# A minibinder on the helix-and-loop face of a response regulator

The binder covers a surface made of helices and adjoining loops, with hydrophobic side chains in the middle and charged ones around the rim. This surface belongs to a response regulator transcription factor from Ferruginibacter, and the sequence shown may be just one domain of it.

Target: MAKILIVEDTEDILEMLDFIIQRHGHQSSVACCRAELLANLSIITPDLILMDVMLKNEDGRKLCKEVKETNPNIKVILLSASFEKLKTYRENKADDFIEKPFDINTLLAKINKHLS

The starting design is a minibinder of 93 residues that meets the target with its strands and loops.

Starting design: HLDSFDVTVDGNRFQAYVTDDGEVLAFPAKSSTIRVSEARAIAERALERIAEVLLEEGDRAIDRSVEPSIRVIPFGDDPTEAPAMVYIRAPLR

Predicted structure:
Amino acid sequence: MAKILIVEDTEDILEMLDFIIQRHGHQSSVACCRAELLANLSIITPDLILMDVMLKNEDGRKLCKEVKETNPNIKVILLSASFEKLKTYRENKADDFIEKPFDINTLLAKINKHLS
Amino acid sequence: HLDSFDVTVDGNRFQAYVTDDGEVLAFPAKSSTIRVSEARAIAERALERIAEVLLEEGDRAIDRSVEPSIRVIPFGDDPTEAPAMVYIRAPLR
Repeated sequence: MAKILIVEDTEDILEMLDFIIQRHGHQSSVACCRAELLANLSIITPDLILMDVMLKNEDGRKLCKEVKETNPNIKVILLSASFEKLKTYRENKADDFIEKPFDINTLLAKINKHLS
Repeated sequence: HLDSFDVTVDGNRFQAYVTDDGEVLAFPAKSSTIRVSEARAIAERALERIAEVLLEEGDRAIDRSVEPSIRVIPFGDDPTEAPAMVYIRAPLR
């Protein structure tokens, strides 16, 4: 069991991710923007963040760098429909990436890979 | 009690879950194989198969007085070939 923070602004995708993660034995928290991400981090330290690259008013790659600067042990997996934005994920300090649309087993396998 | 199960329609396997809040949620196991042009039709057939399994094996019924939610989330601009994520949500009686 791990604490996973989901940063995603598309409500349907957020609901799906939240359900899948909880159904598979993890605790989840949700954030739709930078302000909510920071609010969550002020209360809890997640083990892993699922971070959408394309947020309404923000770039998840920049947020990943920001999180890692103050919380280097938190794992971050970037999500995007654009492989071009994911191929440089290490430059943004992310630990992994997932291309959207994703398969459930791929999502869970990558989560478990970085928590063990 | 029946709380999770799979259905397959036209070669597309859907994973279905009965929630504590009295709903069924379902989505494809492999979203990358579903195209936006066919997604709603596949989801509608999946919902009907889900309804059959709930009734026959779970002794539960979809609340037909409420419109089910079928969400198709395309990833790309191609109106026919873009891959899509599909999310089915329906309340139970």

All structures and changes in binding here come from computation, not measurement. Each step makes one replacement in the parent sequence, the best design up to that point.

## The outer loops and central strands

Problem: Binder loop residue D3 only grazes target R23. Is D3Y predicted to be a gain, a loss or neutral for binding?

Solution: A loss. The variant has no reliable pose. Aspartate may offer a useful negative charge near the arginine, though so faint a contact leaves the cause uncertain.

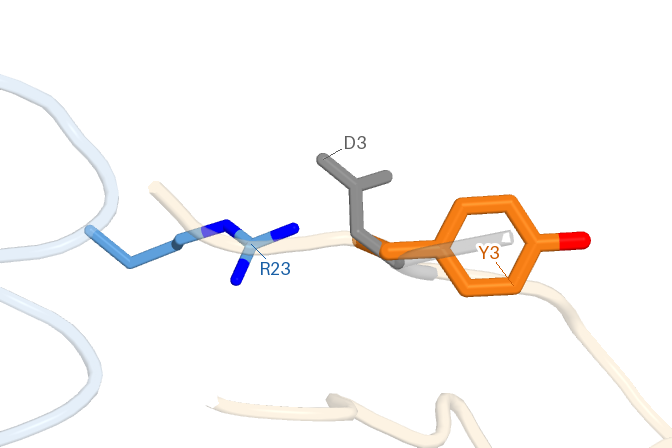
D3Y laid onto the parent's pose near target R23, with the old side chain gray, the new one orange and the target's residues blue. Dashes in these pictures mark polar contacts in a single prediction; only those that persist from model to model count as bonds in the text.

Problem: M85, on binder strand 5, rests against target M16, P101 and F102. Which is predicted to bind more tightly, M85Q or the parent sequence?

Solution: M85Q, which becomes the parent sequence. Glutamine keeps those contacts, adds target I13 and hydrogen bonds to the backbone of F102. The backbone of binder V18 also gains a hydrogen bond to target R23. Glutamine probably suits this spot because it has roughly methionine's reach but can pair with a polar backbone group.

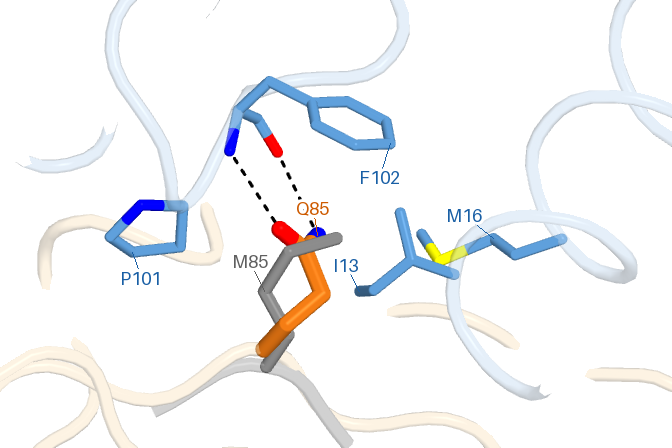
M85Q with target I13, M16, P101 and F102.

Problem: Binder loop residue A29 lightly brushes target D103 and I104. Does predicted binding go down after A29P?

Solution: Yes, sharply, and the model cannot place the binder with confidence. Proline restricts the backbone and removes its amide hydrogen, which this loop may not tolerate.

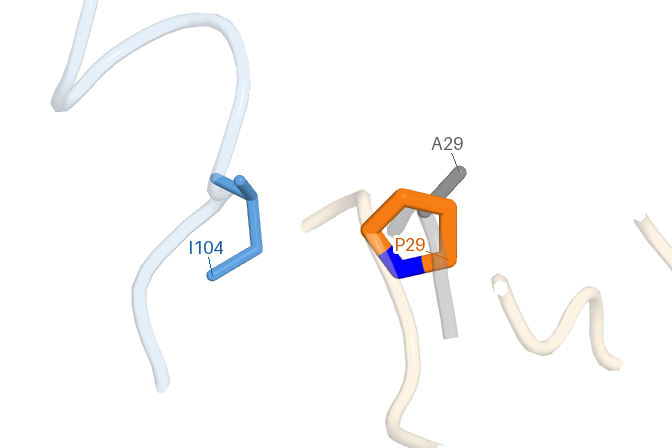
A29P beside target I104.

Problem: F27, on binder strand 3, nestles among target M16, F19, I20 and I104. Would F27H be a stronger or weaker candidate?

Solution: Much weaker, by prediction, with no dependable pose. All four partners are hydrophobic, so a smaller, polar ring probably fills the space poorly and buries nitrogens that lack partners.

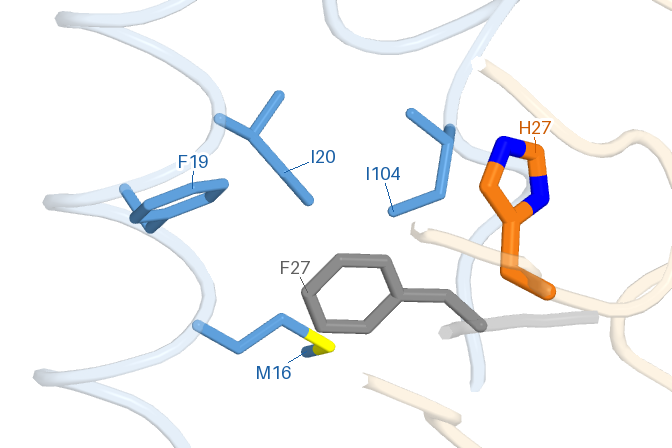
F27H among target M16, F19, I20 and I104.

Problem: A84, on binder strand 5, has only a glancing contact with target P101. Does A84Y count as a predicted gain, loss or neutral change?

Solution: A large loss, and no convincing complex emerges. The interface contacts do not explain it, but a bulky ring might disturb the binder's own fold.

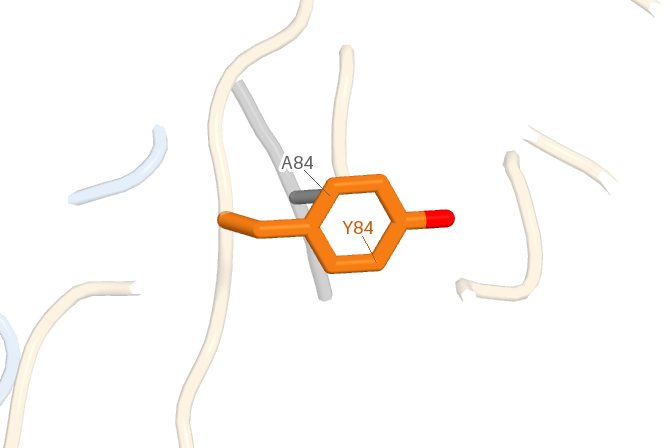
A84Y, with no target residue close enough to be drawn.

## Facing the target's first helix and proline loop

Problem: Y87, on binder strand 5, hydrogen bonds to target E15. Between Y87F and the parent sequence, which has the tighter modelled binding?

Solution: The parent sequence. Phenylalanine still touches E15 but cannot make the hydrogen bond. A purely hydrophobic ring may be a poor neighbor for the carboxylate.

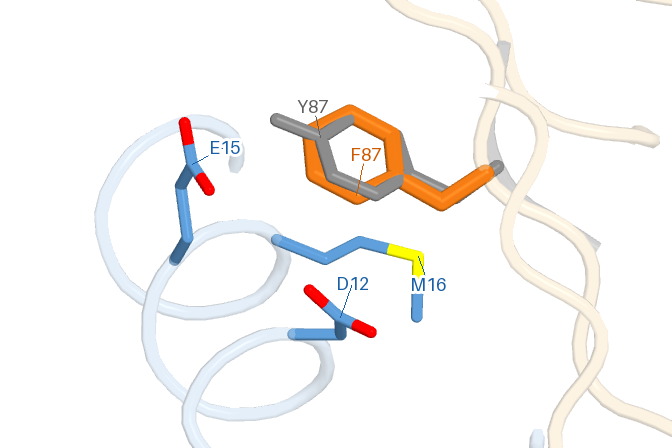
Y87F near target D12, E15 and M16.

Problem: Binder loop residue P83 sits against target P101. Is binding expected to fall with P83G?

Solution: Yes, by a lot. Glycine hardly reaches P101. Backbone hydrogen bonds from binder V18 to target R23 and from binder S31 to target D103 disappear, as does the contact of binder Q85 with target I13. Proline probably supplies both a packing surface and stiffness that positions its neighbors.

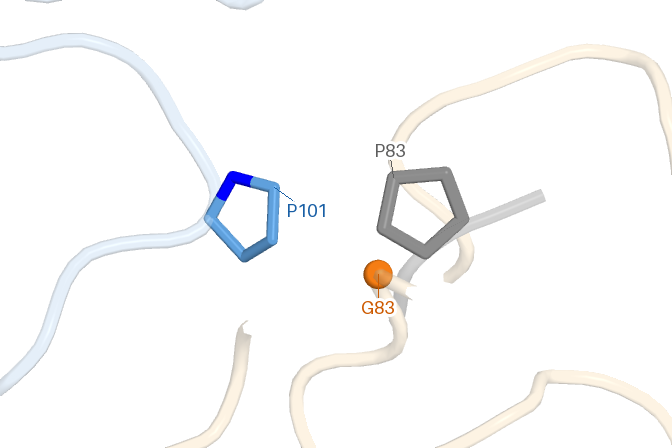
P83G beside target P101.

Problem: Binder F27 lies among target M16, F19, I20 and I104. Does F27W make a stronger or weaker candidate in the model?

Solution: Neither; it seems equivalent, and F27 stays. Tryptophan touches the same four residues. Binder A29 and S32 gain hydrogen bonds to target I104 and D103, respectively, while binder D3 and V18 lose theirs to target R23 and binder I73 leaves target D12. The patch appears to accept either large, mostly nonpolar ring.

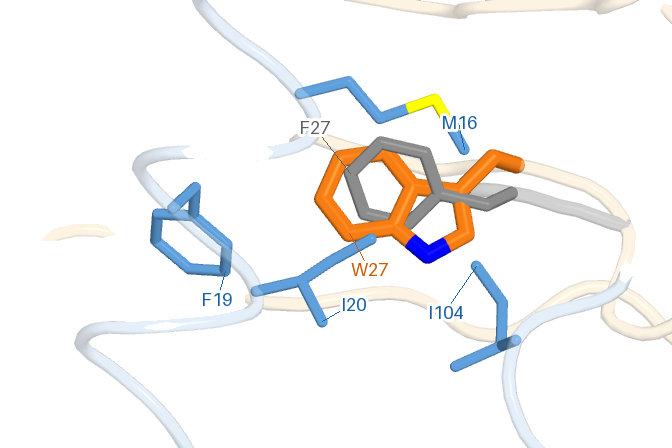
F27W among target M16, F19, I20 and I104.

Problem: L25, on binder strand 3, leans on target F19. How should L25H be labelled for predicted binding: gain, loss or neutral?

Solution: Gain, and it joins M85Q in the parent sequence. Histidine keeps the F19 contact. Binder S31 gains a hydrogen bond to the backbone of target F102, binder R71 a salt bridge with target E15, and binder Y87 a contact with target M16. The benefit may come from ring meeting ring, or from this wider settling of the interface.

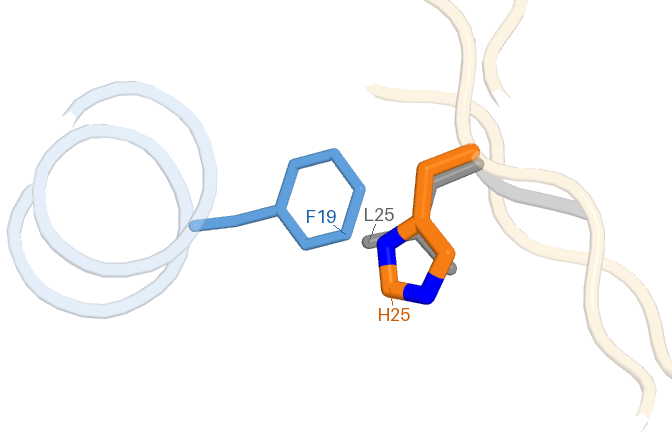
L25H against target F19.

Problem: Binder loop residue F75 covers target I13, A81, K100 and P101. Which should bind more tightly in the model, F75E or the parent sequence?

Solution: The parent sequence, by a wide margin. The variant's placement is uncertain. Although glutamate could in principle pair with K100, this patch is largely nonpolar and probably needs a broad hydrophobic cover.

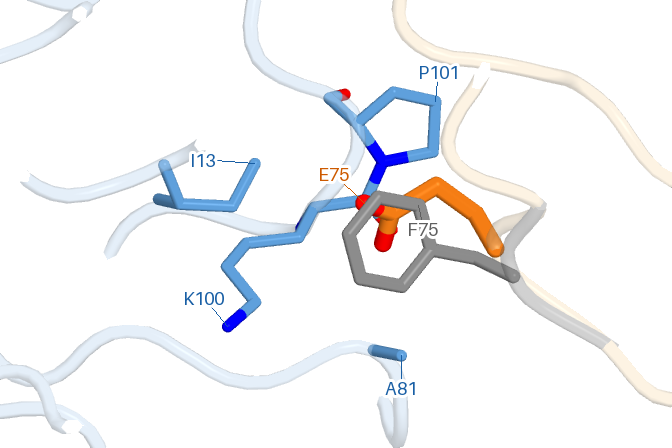
F75E laid onto the parent's pose, with target I13, A81, K100 and P101.

## Strand 5 and the loop after strand 3

Problem: Binder Q85 touches target I13, M16, P101 and F102 and hydrogen bonds to the F102 backbone. Does Q85L lower predicted binding?

Solution: Yes, greatly. Leucine touches all four residues but cannot form the hydrogen bond, and binder S31 also loses its bond to that backbone. Methionine, which is nonpolar too, likewise trails glutamine, suggesting that packing alone leaves this site unsatisfied.

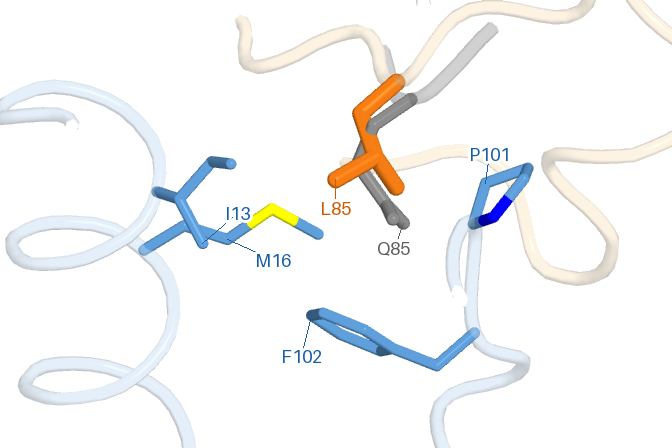
Q85L with target I13, M16, P101 and F102.

Problem: Binder A29 makes scant contact with target D103 and I104. Is A29Y expected to be a stronger or weaker candidate?

Solution: Weaker, it seems. Y29 forms a backbone-to-backbone hydrogen bond with target I104, and binder Y17 and S32 gain bonds to target H24 and D103, respectively. However, Y17 loses its packing against H24, and binder V18 and S31 lose their bonds to target R23 and F102. The contacts give no clear verdict, but together with the proline result this suggests the loop prefers a small, unconstraining residue.

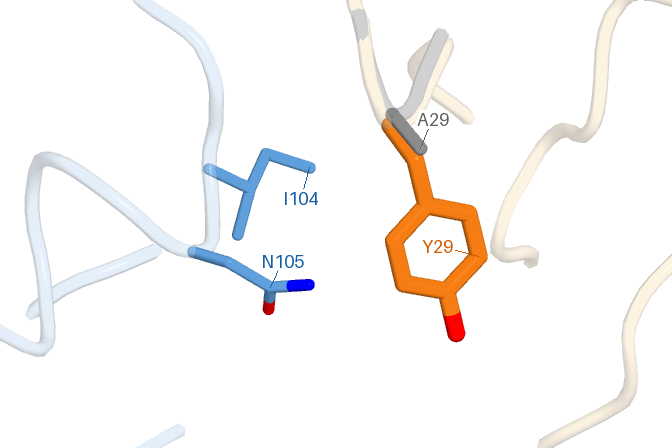
A29Y near target I104 and N105.

Problem: Binder Y87 now lies against target E15 and M16. Is the predicted effect of Y87S a gain, a loss or neutral?

Solution: Neutral, so Y87 remains. Serine makes no lasting target contact, and binder R71 and R89 lose their salt bridges with E15, while the backbone of binder S32 gains a hydrogen bond to target D103. Tyrosine's own contacts therefore look dispensable, and phenylalanine's problem may be the bare ring it leaves near an acid.

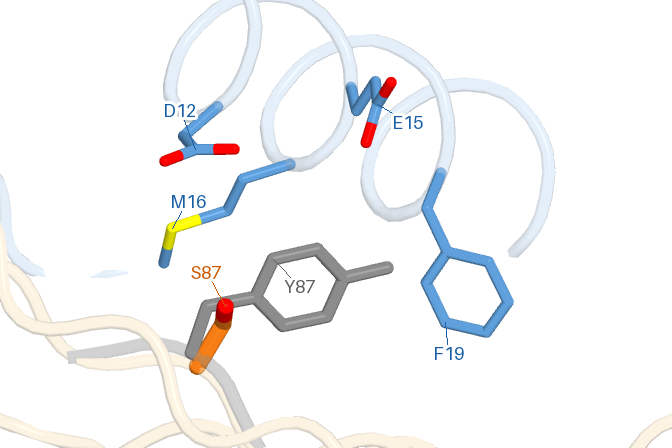
Y87S near target D12, E15, M16 and F19.

Problem: Binder Q85 bonds to the backbone of target F102 while touching I13, M16 and P101. Is Q85F or the parent sequence the tighter predicted binder?

Solution: The parent sequence, by far. Phenylalanine retains only target M16 and P101. Binder S31 loses touch with P101, though binder A29 gains a backbone bond with target I104. The rigid ring probably fits poorly, and it offers no hydrogen bond.

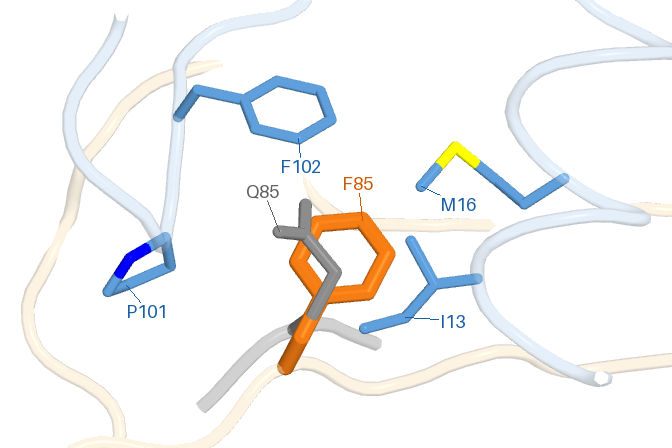
Q85F with target I13, M16, P101 and F102.

Problem: With H25 in the parent sequence, binder Y87 contacts target E15 and M16. Does modelled binding drop with Y87F in this setting?

Solution: Yes, it goes down. Phenylalanine keeps E15 but loses M16. Since serine gives up both contacts without penalty, the likelier cause is again a ring with no polar tip beside the acid.

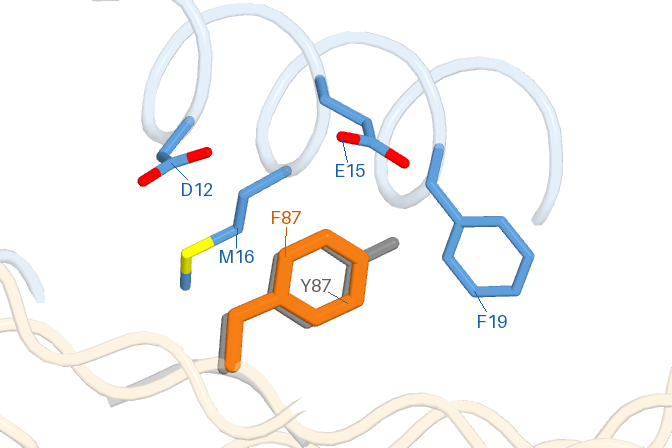
Y87F near target D12, E15, M16 and F19.

Problem: R89, on binder strand 5, forms a salt bridge with target E15. Would the model make R89A a stronger or weaker candidate?

Solution: Neither, and R89 is kept. Alanine has no persistent contact with the target. The bridge may be worth little because water competes for charges at the rim and binder R71 also pairs with E15.

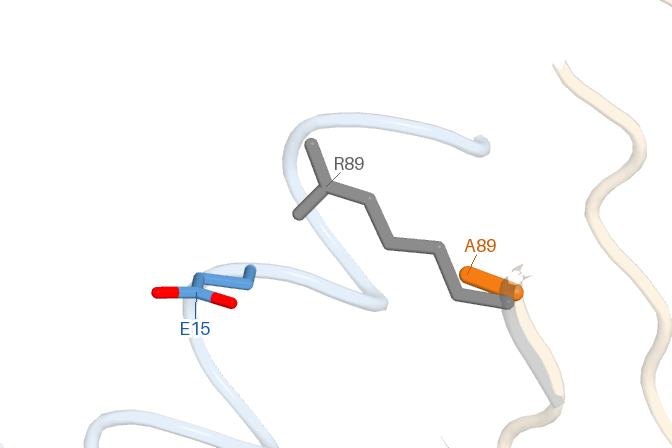
R89A near target E15.

Problem: Binder Q85 sits among target I13, M16, P101 and F102, bonded to the F102 backbone. Is Q85K a gain, a loss or neutral in the prediction?

Solution: A heavy loss, leaving no trustworthy pose. Lysine is long and can donate hydrogen bonds, but its charge is probably costly in these hydrophobic surroundings. Of the residues tried here, only glutamine combines polarity with neutrality.

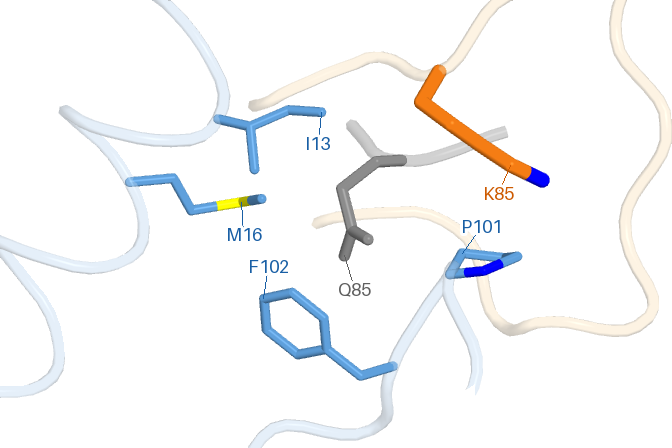
Q85K with target I13, M16, P101 and F102.

## The acidic flanks

Problem: R71, on binder strand 4, lies along target D12 and forms salt bridges with D12 and E15. Which is computed to bind more tightly, R71F or the parent sequence?

Solution: The parent sequence. Phenylalanine still meets D12 but forms neither bridge. The E15 bridge also vanishes in Y87S without penalty, so the likelier costs are losing the D12 pairing and setting a nonpolar ring beside acids.

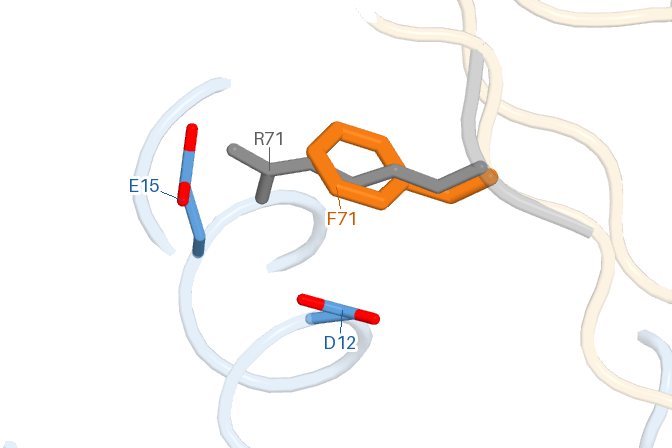
R71F beside target D12 and E15.

Problem: Binder loop residue K30 rests against target D103. Does K30G bring predicted binding down?

Solution: No, it goes up instead, and G30 is carried forward. Glycine scarcely meets D103, and binder S31 loses its contacts with target P101, F102 and D103. In exchange, binder P28 makes a backbone-to-backbone hydrogen bond with target I104, while binder Y17 touches I104 and hydrogen bonds to target H24. Glycine's flexibility probably lets the loop settle differently, and the lysine had no salt bridge to lose.

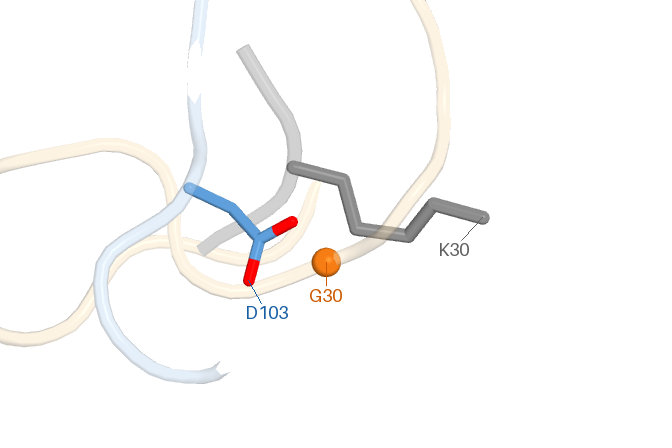
K30G beside target D103.

## The whole interface

The best design is L25H+K30G+M85Q. It has a confidently modelled interface and is predicted to bind far better than the starting design.

Final design: HLDSFDVTVDGNRFQAYVTDDGEVHAFPAGSSTIRVSEARAIAERALERIAEVLLEEGDRAIDRSVEPSIRVIPFGDDPTEAPAQVYIRAPLR

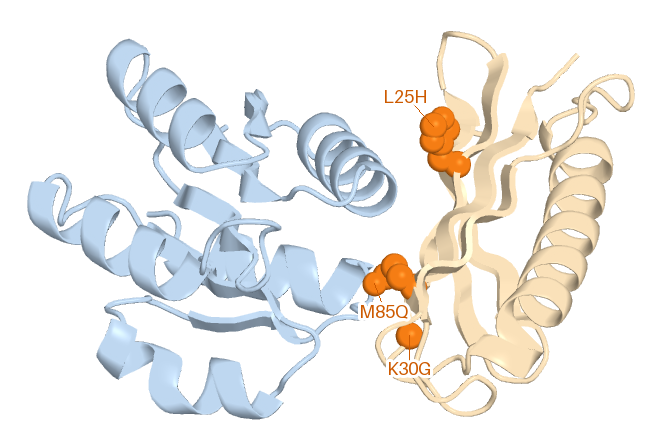
The final complex, with the target pale blue, the binder pale orange and the side chains that differ from the start as orange spheres.

## What this target wants

The predictions favor hydrophobic cover for two patches. Binder position 27 needs phenylalanine or tryptophan against target M16, F19, I20 and I104, and binder F75 suits the patch at target A81, K100 and P101. Between them, they favor glutamine at binder position 85, which both packs and hydrogen bonds to the backbone of target F102. Binder P83 supports this region by meeting target P101.

Around that core, they favor binder H25 against target F19, binder R71 beside target D12 and E15, and a small, flexible A29 and G30 in the binder loop near target I104. Binder position 87 accepts tyrosine or serine, and the salt bridge from binder R89 looks optional.

In the binder, the predictions argue against histidine at 27, glutamate at 75, and nonpolar or positively charged side chains at 85. They also disfavor phenylalanine at 71 or 87, glycine at 83, proline at 29, and tyrosine at 3, 29 or 84, where a faint target contact does not mean the position is free to change.